Interviewer: Which surface of the target does this nanobody cover?

Designer: A largely hydrophobic patch on the helices and an adjoining strand of ParE, a plasmid stabilization system protein from Sphingomonas. All the structures and outcomes here are computed predictions, untested by experiment.

Interviewer: The target sequence is MADLRWANLALADLDAIVRHHQASDPALGVELVERIVAAGAFLAQLPEAGPLTIRGRRKWRVPKTPYLLFYRVAPDHIRVLRVLHGARDLAGRQ

The starting binder is QVQLVESGGGLVQPGRSLRLSCAASGYIFLVLTMAWYRQAPGKQRELVASISSGGSTNYADSVKGRFTISRDNGKNTVYLQMNSLKPEDTAVYYCNVDEIGYWGQGTQVTVSS

Co-folded model of the target and the binder:
Amino acid sequence: MADLRWANLALADLDAIVRHHQASDPALGVELVERIVAAGAFLAQLPEAGPLTIRGRRKWRVPKTPYLLFYRVAPDHIRVLRVLHGARDLAGRQ
Amino acid sequence: QVQLVESGGGLVQPGRSLRLSCAASGYIFLVLTMAWYRQAPGKQRELVASISSGGSTNYADSVKGRFTISRDNGKNTVYLQMNSLKPEDTAVYYCNVDEIGYWGQGTQVTVSS
Repeated sequence: MADLRWANLALADLDAIVRHHQASDPALGVELVERIVAAGAFLAQLPEAGPLTIRGRRKWRVPKTPYLLFYRVAPDHIRVLRVLHGARDLAGRQ
Repeated sequence: QVQLVESGGGLVQPGRSLRLSCAASGYIFLVLTMAWYRQAPGKQRELVASISSGGSTNYADSVKGRFTISRDNGKNTVYLQMNSLKPEDTAVYYCNVDEIGYWGQGTQVTVSS
């Protein structure tokens, strides 16, 4: 079982999700973050679950959300690099 | 940038009070559990108190009845009110977000006559 780490950009991505929903549907912001954090914890238990993408990153769709985790596997941890909306994944952007 | 900044530590006499603050930057802290930990020299870091996004609190047995954790979401700040301080409360106190493993820098509390 690998340790779970979050890059600063991934934390900023989570922060933006919460911020985006604060005025309209704060409960949705809570639900989305809970599911995303749970997906990260699952990947720490099974690091190779996400298929490889470019630059040695893996991606994983967070169940019941439109978000993707992009992460990298190291010998002793996984590191979530970004949390991006699935529609933006096609541009190859961070 | 997501940041946690602790303040309010200092040197106080036994029986006095201090109020620690943890100022958080960002909206993510509104939806996560915030906690205070402490570490005395030569000892392991220990949980002191936690508060969920919904306001549910939990305390270590050694501080129950003396310390109170609270949060002010309008100021994005978590507080630890520490009353009836004892020499054994001397430690560096850290603010923490357990779900993402994020830690502040710590603030020193020294309780001494």

Numbering runs sequentially along each chain, without an antibody scheme. What touches what?

Designer: In the binder's CDR1, Y27 lies against target V18, R19 and Q22, I28 against L14 and D15, and V31 against V18, V30 and V33. The backbone at 27 and 28 hydrogen-bonds to target D15. In CDR3, E99 meets target V37 and I100 meets W6. Binder I100, Y102 and framework V2 surround target L11. Each variant is compared with the best design so far, the reference.

Interviewer: Is the variant with binder replacements I28L, I100V and G101S a stronger binder?

Designer: Yes, it is predicted to be stronger, and becomes the reference. L28 keeps the old contacts and also reaches target V33. V100 still meets target W6 and L11, while position 101 makes no lasting contact either way. This variant alone cannot apportion the credit.

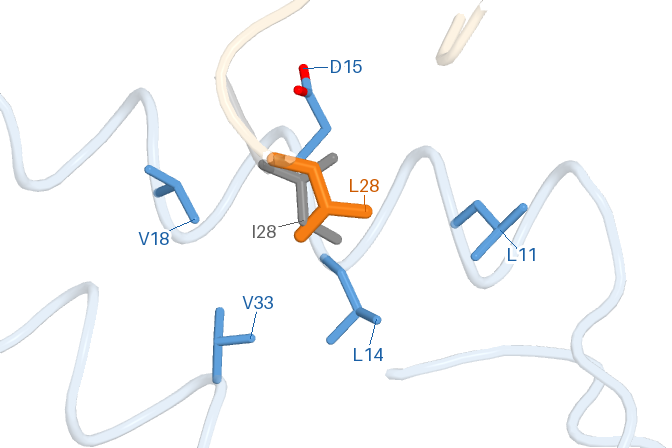
I28L beside target L14, D15 and V33, with the old side chain gray, the new one orange and target residues blue. Here and below, any dashes link polar atoms that lie close in one sampled model; the text follows the consensus of the predictions, so the two can differ.

Interviewer: Is reversing just one, with L28I, predicted to strengthen or weaken binding?

Designer: To weaken it, so L28 stays. The contact with target V33 disappears. Leucine branches farther from the backbone than isoleucine, which probably helps it reach that valine.

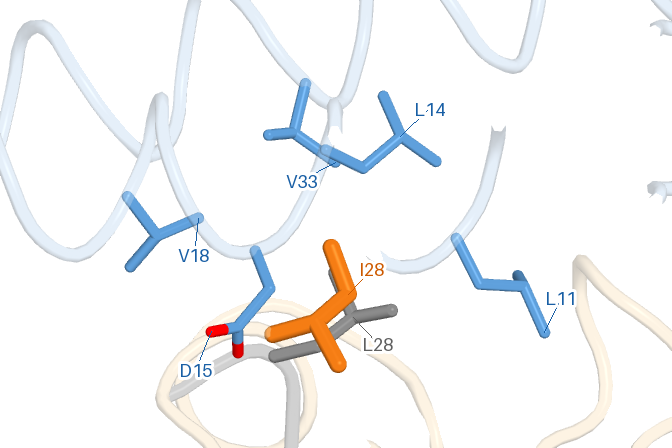
L28I with target L14, D15 and V33.

Interviewer: If L28G, V31I and E99Y went in, would the complex be more or less stable?

Designer: Much less stable, by prediction, with no reliable placement of the binder. Glycine removes the side chain that touches target L14 and V33, a plausible cause, though the other replacements may contribute.

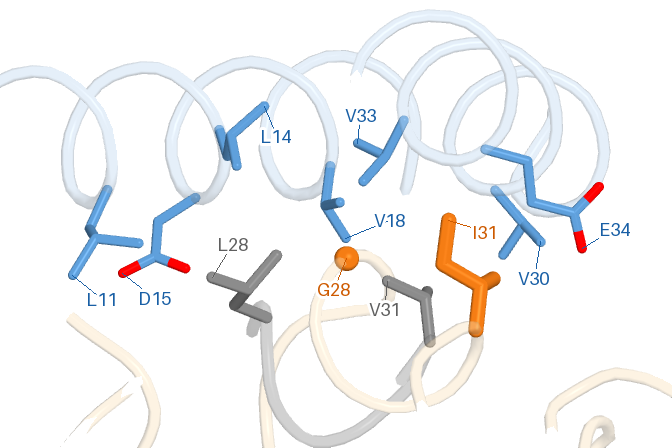
V31I and L28G with target L14, V18, V30 and V33.

Interviewer: Is the Y27W variant a stronger binder?

Designer: No, it is predicted to bind about as well, and the reference keeps tyrosine. Both rings lie against target V18, R19 and Q22, with the backbone bond to D15 intact. The larger ring finds no new partner.

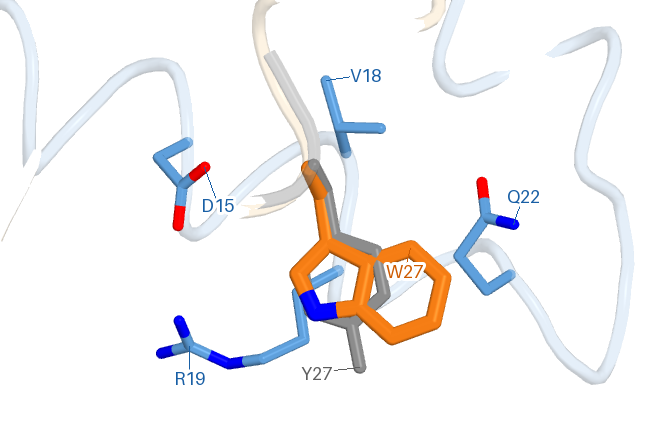
Y27W with target D15, V18, R19 and Q22.

Interviewer: Does V31I alone strengthen or weaken predicted binding?

Designer: It strengthens the predicted binding and is carried forward. The partners are still target V18, V30 and V33, but an extra carbon probably fills the space among these valines more snugly.

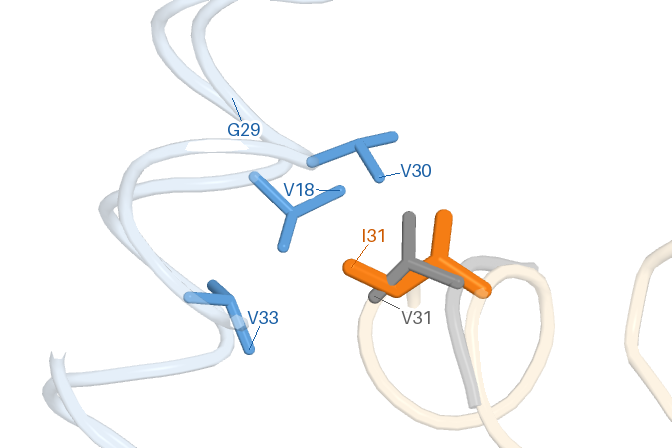
V31I with target V18, V30 and V33.

Interviewer: Would L32T make the complex more or less stable?

Designer: The prediction is far less stable. Binder L32 only grazes target V33, and threonine makes no lasting contact. However, binder L28 also loses its hold on V33, suggesting that position 32 helps support the loop's shape.

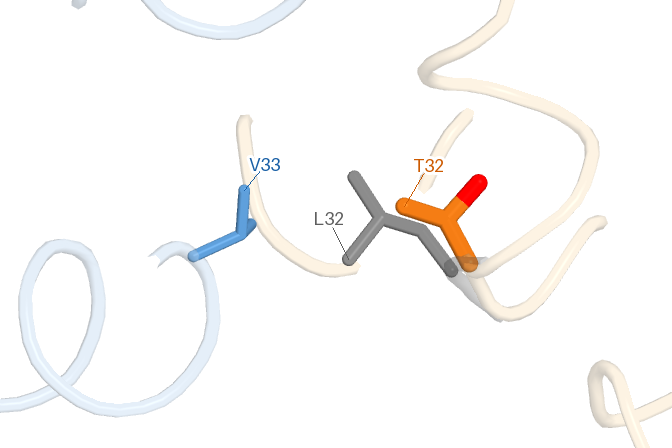
L32T with target V33.

Interviewer: Is the L28D variant a stronger binder?

Designer: No, it is predicted to be much weaker, and its position on the target is uncertain. Where leucine meets target L14, V33 and D15, aspartate would put a negative charge among hydrophobic groups and beside another acid, both likely costly.

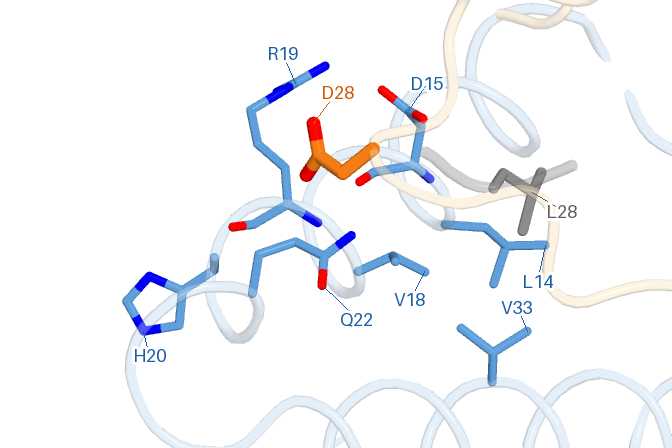
L28D laid onto the reference pose, with target L14, D15, V18 and V33.

Interviewer: Is D98I expected to strengthen or weaken binding?

Designer: To strengthen it, and I98 joins the reference. Neither residue at this CDR3 position touches the target consistently, so the contacts don't explain the gain.

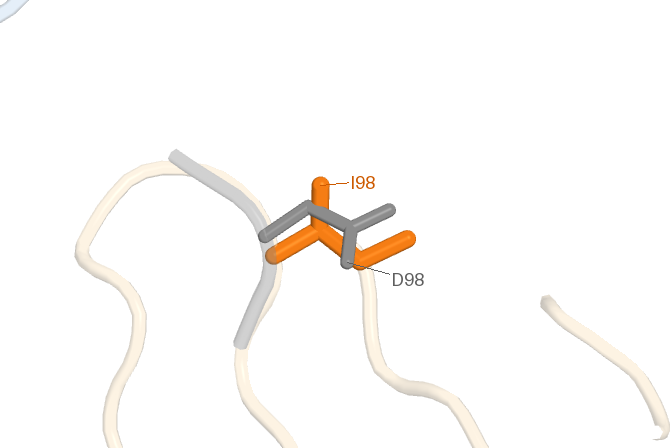
D98I, with no target residue close enough to be drawn.

Interviewer: With Y27G, would the complex be more or less stable?

Designer: Less stable in the prediction. The backbone still bonds to target D15, but the contacts with V18, R19 and Q22 vanish with the ring. Covering that stretch of helix appears to matter in its own right.

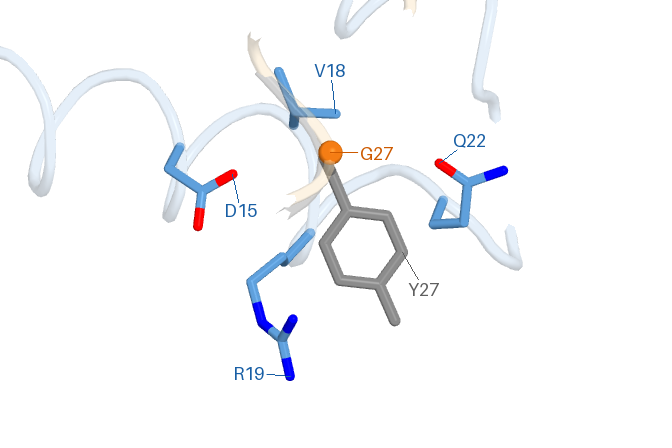
Y27G with target D15, V18, R19 and Q22.

Interviewer: Do I31E, V100I and Y102N together make a stronger binder?

Designer: No, a far weaker one is predicted, without a dependable pose. Glutamate would bring charge among the target's three valines, and asparagine removes a ring from target L11. Either could hurt, but their effects can't be separated from each other or from V100I.

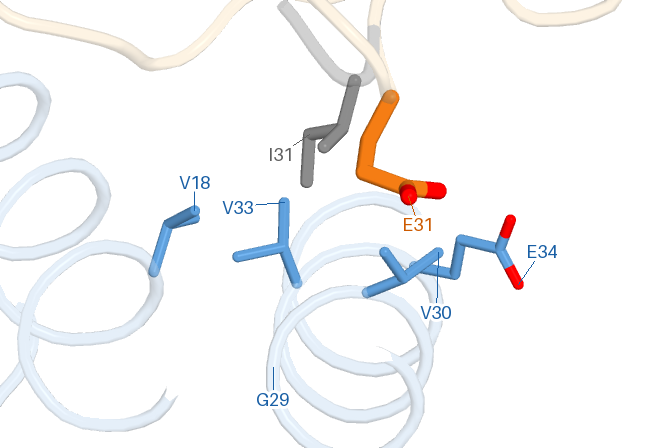
I31E laid onto the reference pose, with target V18, V30 and V33.

Interviewer: Are Y27W, E99K and Y102W predicted to strengthen or weaken binding?

Designer: To weaken it greatly. Yet W27 keeps its partners, K99 still meets target V37, and W102 still meets target L11, so the contacts offer no explanation. Since Y27W alone changes little, suspicion falls on the charge reversal at 99, the bulkier ring at 102, or both.

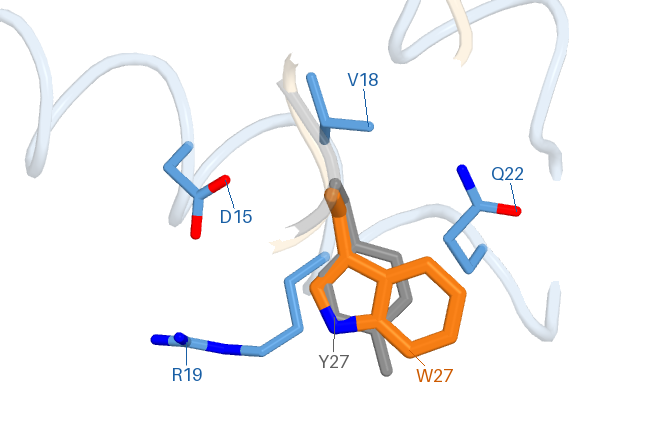
Y27W with target D15, V18, R19 and Q22.

Interviewer: If Y27W, L32M and M34R went in, would the complex be more or less stable?

Designer: It is predicted to be more stable, and all three enter the reference. W27 has tyrosine's contacts. M32 brushes target V33 and V37, where the reference's leucine now has no persistent contact, and position 34 has none before or after. Methionine's flexible hydrophobic chain may suit this edge, but neither L32M nor M34R is seen alone.

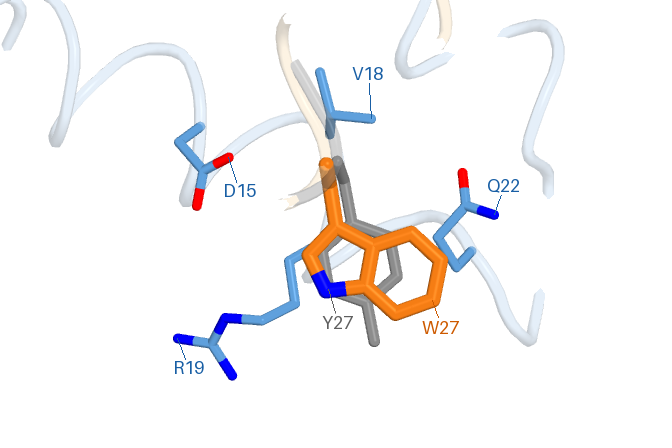
Y27W beside target V18, R19, Q22 and D15.

Interviewer: Is the variant with W27R, L28F and I31L a stronger binder?

Designer: No, predicted binding is far weaker. R27 loses target V18 and Q22, and sits against the like-charged R19. F28 keeps target L11, L14 and D15, which L28 now touches, but misses V33. L31 loses target V18. Binder E99 gains contact with target V37, but the thinner coverage of the valines under CDR1 probably matters more.

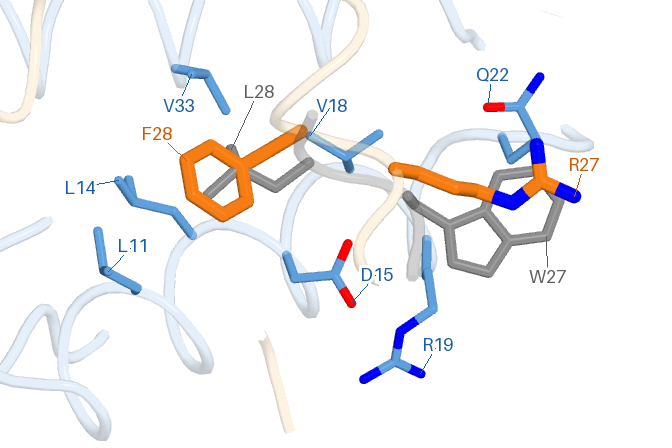
L28F and W27R with target L14, V18, R19, Q22 and V33.

Interviewer: Would L28N, I31M and E99L strengthen or weaken predicted binding?

Designer: They weaken it sharply in the prediction, leaving no trustworthy pose. E99 only skims target W6 and V37 in the reference, whereas L28 and I31 sit in the hydrophobic center. Polar asparagine at 28 is a likely culprit, though it isn't isolated.

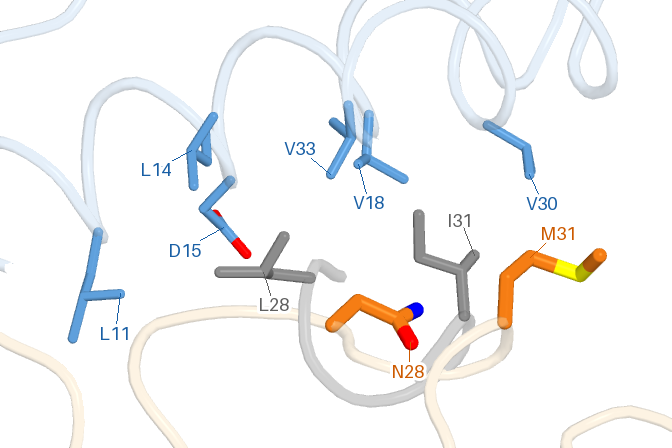
I31M and L28N laid onto the reference pose, with target L14, V18, V30 and V33.

Interviewer: With W27Y, L28G and S101H, is the complex more or less stable?

Designer: Far less stable, as modelled. H101 hydrogen-bonds to the backbone of target L4, which serine merely brushes, and binder E99 gains contact with target V37. But G28 retains only its backbone bond to target D15, Y27 misses target Q22, and binder V2 loses D15. The new bond apparently cannot offset the lost packing.

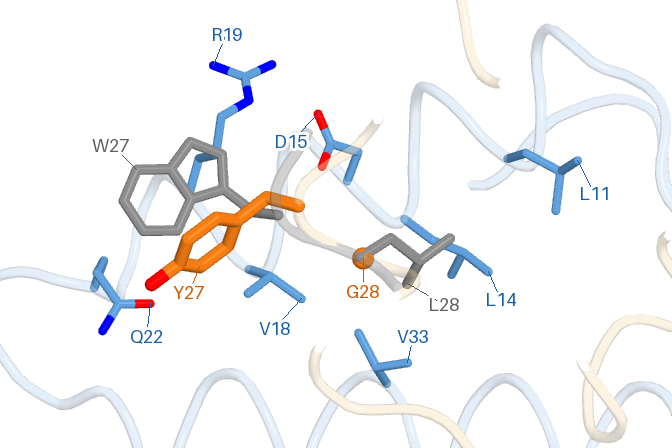
W27Y and L28G with target L11, L14, D15, Q22 and V33.

Interviewer: Is the G26D, L28F and E99Q variant a stronger binder?

Designer: No, it is expected to be much weaker. D26 puts a negative charge against target D15, which glycine only grazes. F28 gains target V18 but loses V33 and the backbone bond to D15. Binder I31 loses V18 and binder V2 loses D15, while Q99 rests against target V37. Repulsion and crowding may both displace CDR1.

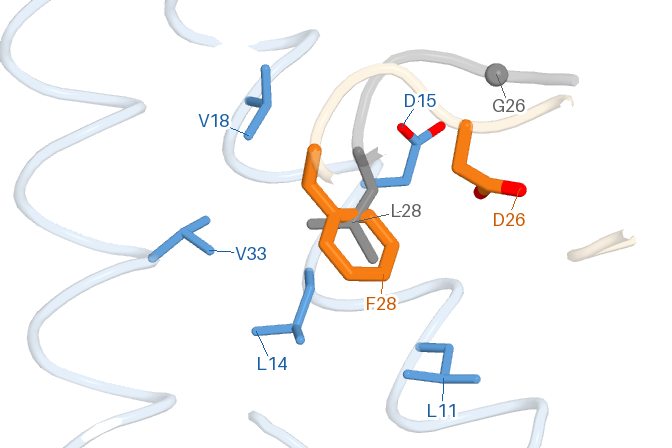
L28F and G26D with target L11, L14, D15, V18 and V33.

Interviewer: Which design comes out best overall?

Designer: The one carrying Y27W, I28L, V31I, L32M, M34R, D98I, I100V and G101S. It is predicted to bind far better than the start, with a confidently modelled interface.

Its sequence is QVQLVESGGGLVQPGRSLRLSCAASGWLFLIMTRAWYRQAPGKQRELVASISSGGSTNYADSVKGRFTISRDNGKNTVYLQMNSLKPEDTAVYYCNVIEVSYWGQGTQVTVSS

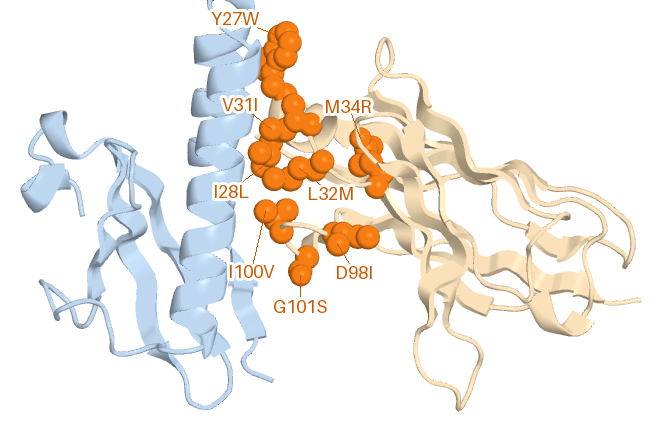
The final complex, with the target pale blue, the binder pale orange and side chains that differ from the start as orange spheres.

Interviewer: So what does this target want from a binder?

Designer: The predictions favor a closely fitted hydrophobic CDR1. That means leucine at 28, reaching target L11, L14 and V33, and isoleucine at 31, among target V18, V30 and V33. Position 27 takes tyrosine or tryptophan over target V18, R19 and Q22, while the backbone at 27 and 28 bonds to target D15. Leucine or methionine suits 32, and isoleucine beats aspartate at 98. Binder V2, V100 and Y102 complete the cover around target L11 and W6.

The predictions disfavor aspartate at 28, glycine at 27 and threonine at 32. On evidence from combined replacements only, they also argue against glycine, asparagine or phenylalanine at 28, charge at 31, an acid at 26 beside target D15, and lysine at 99 paired with tryptophan at 102.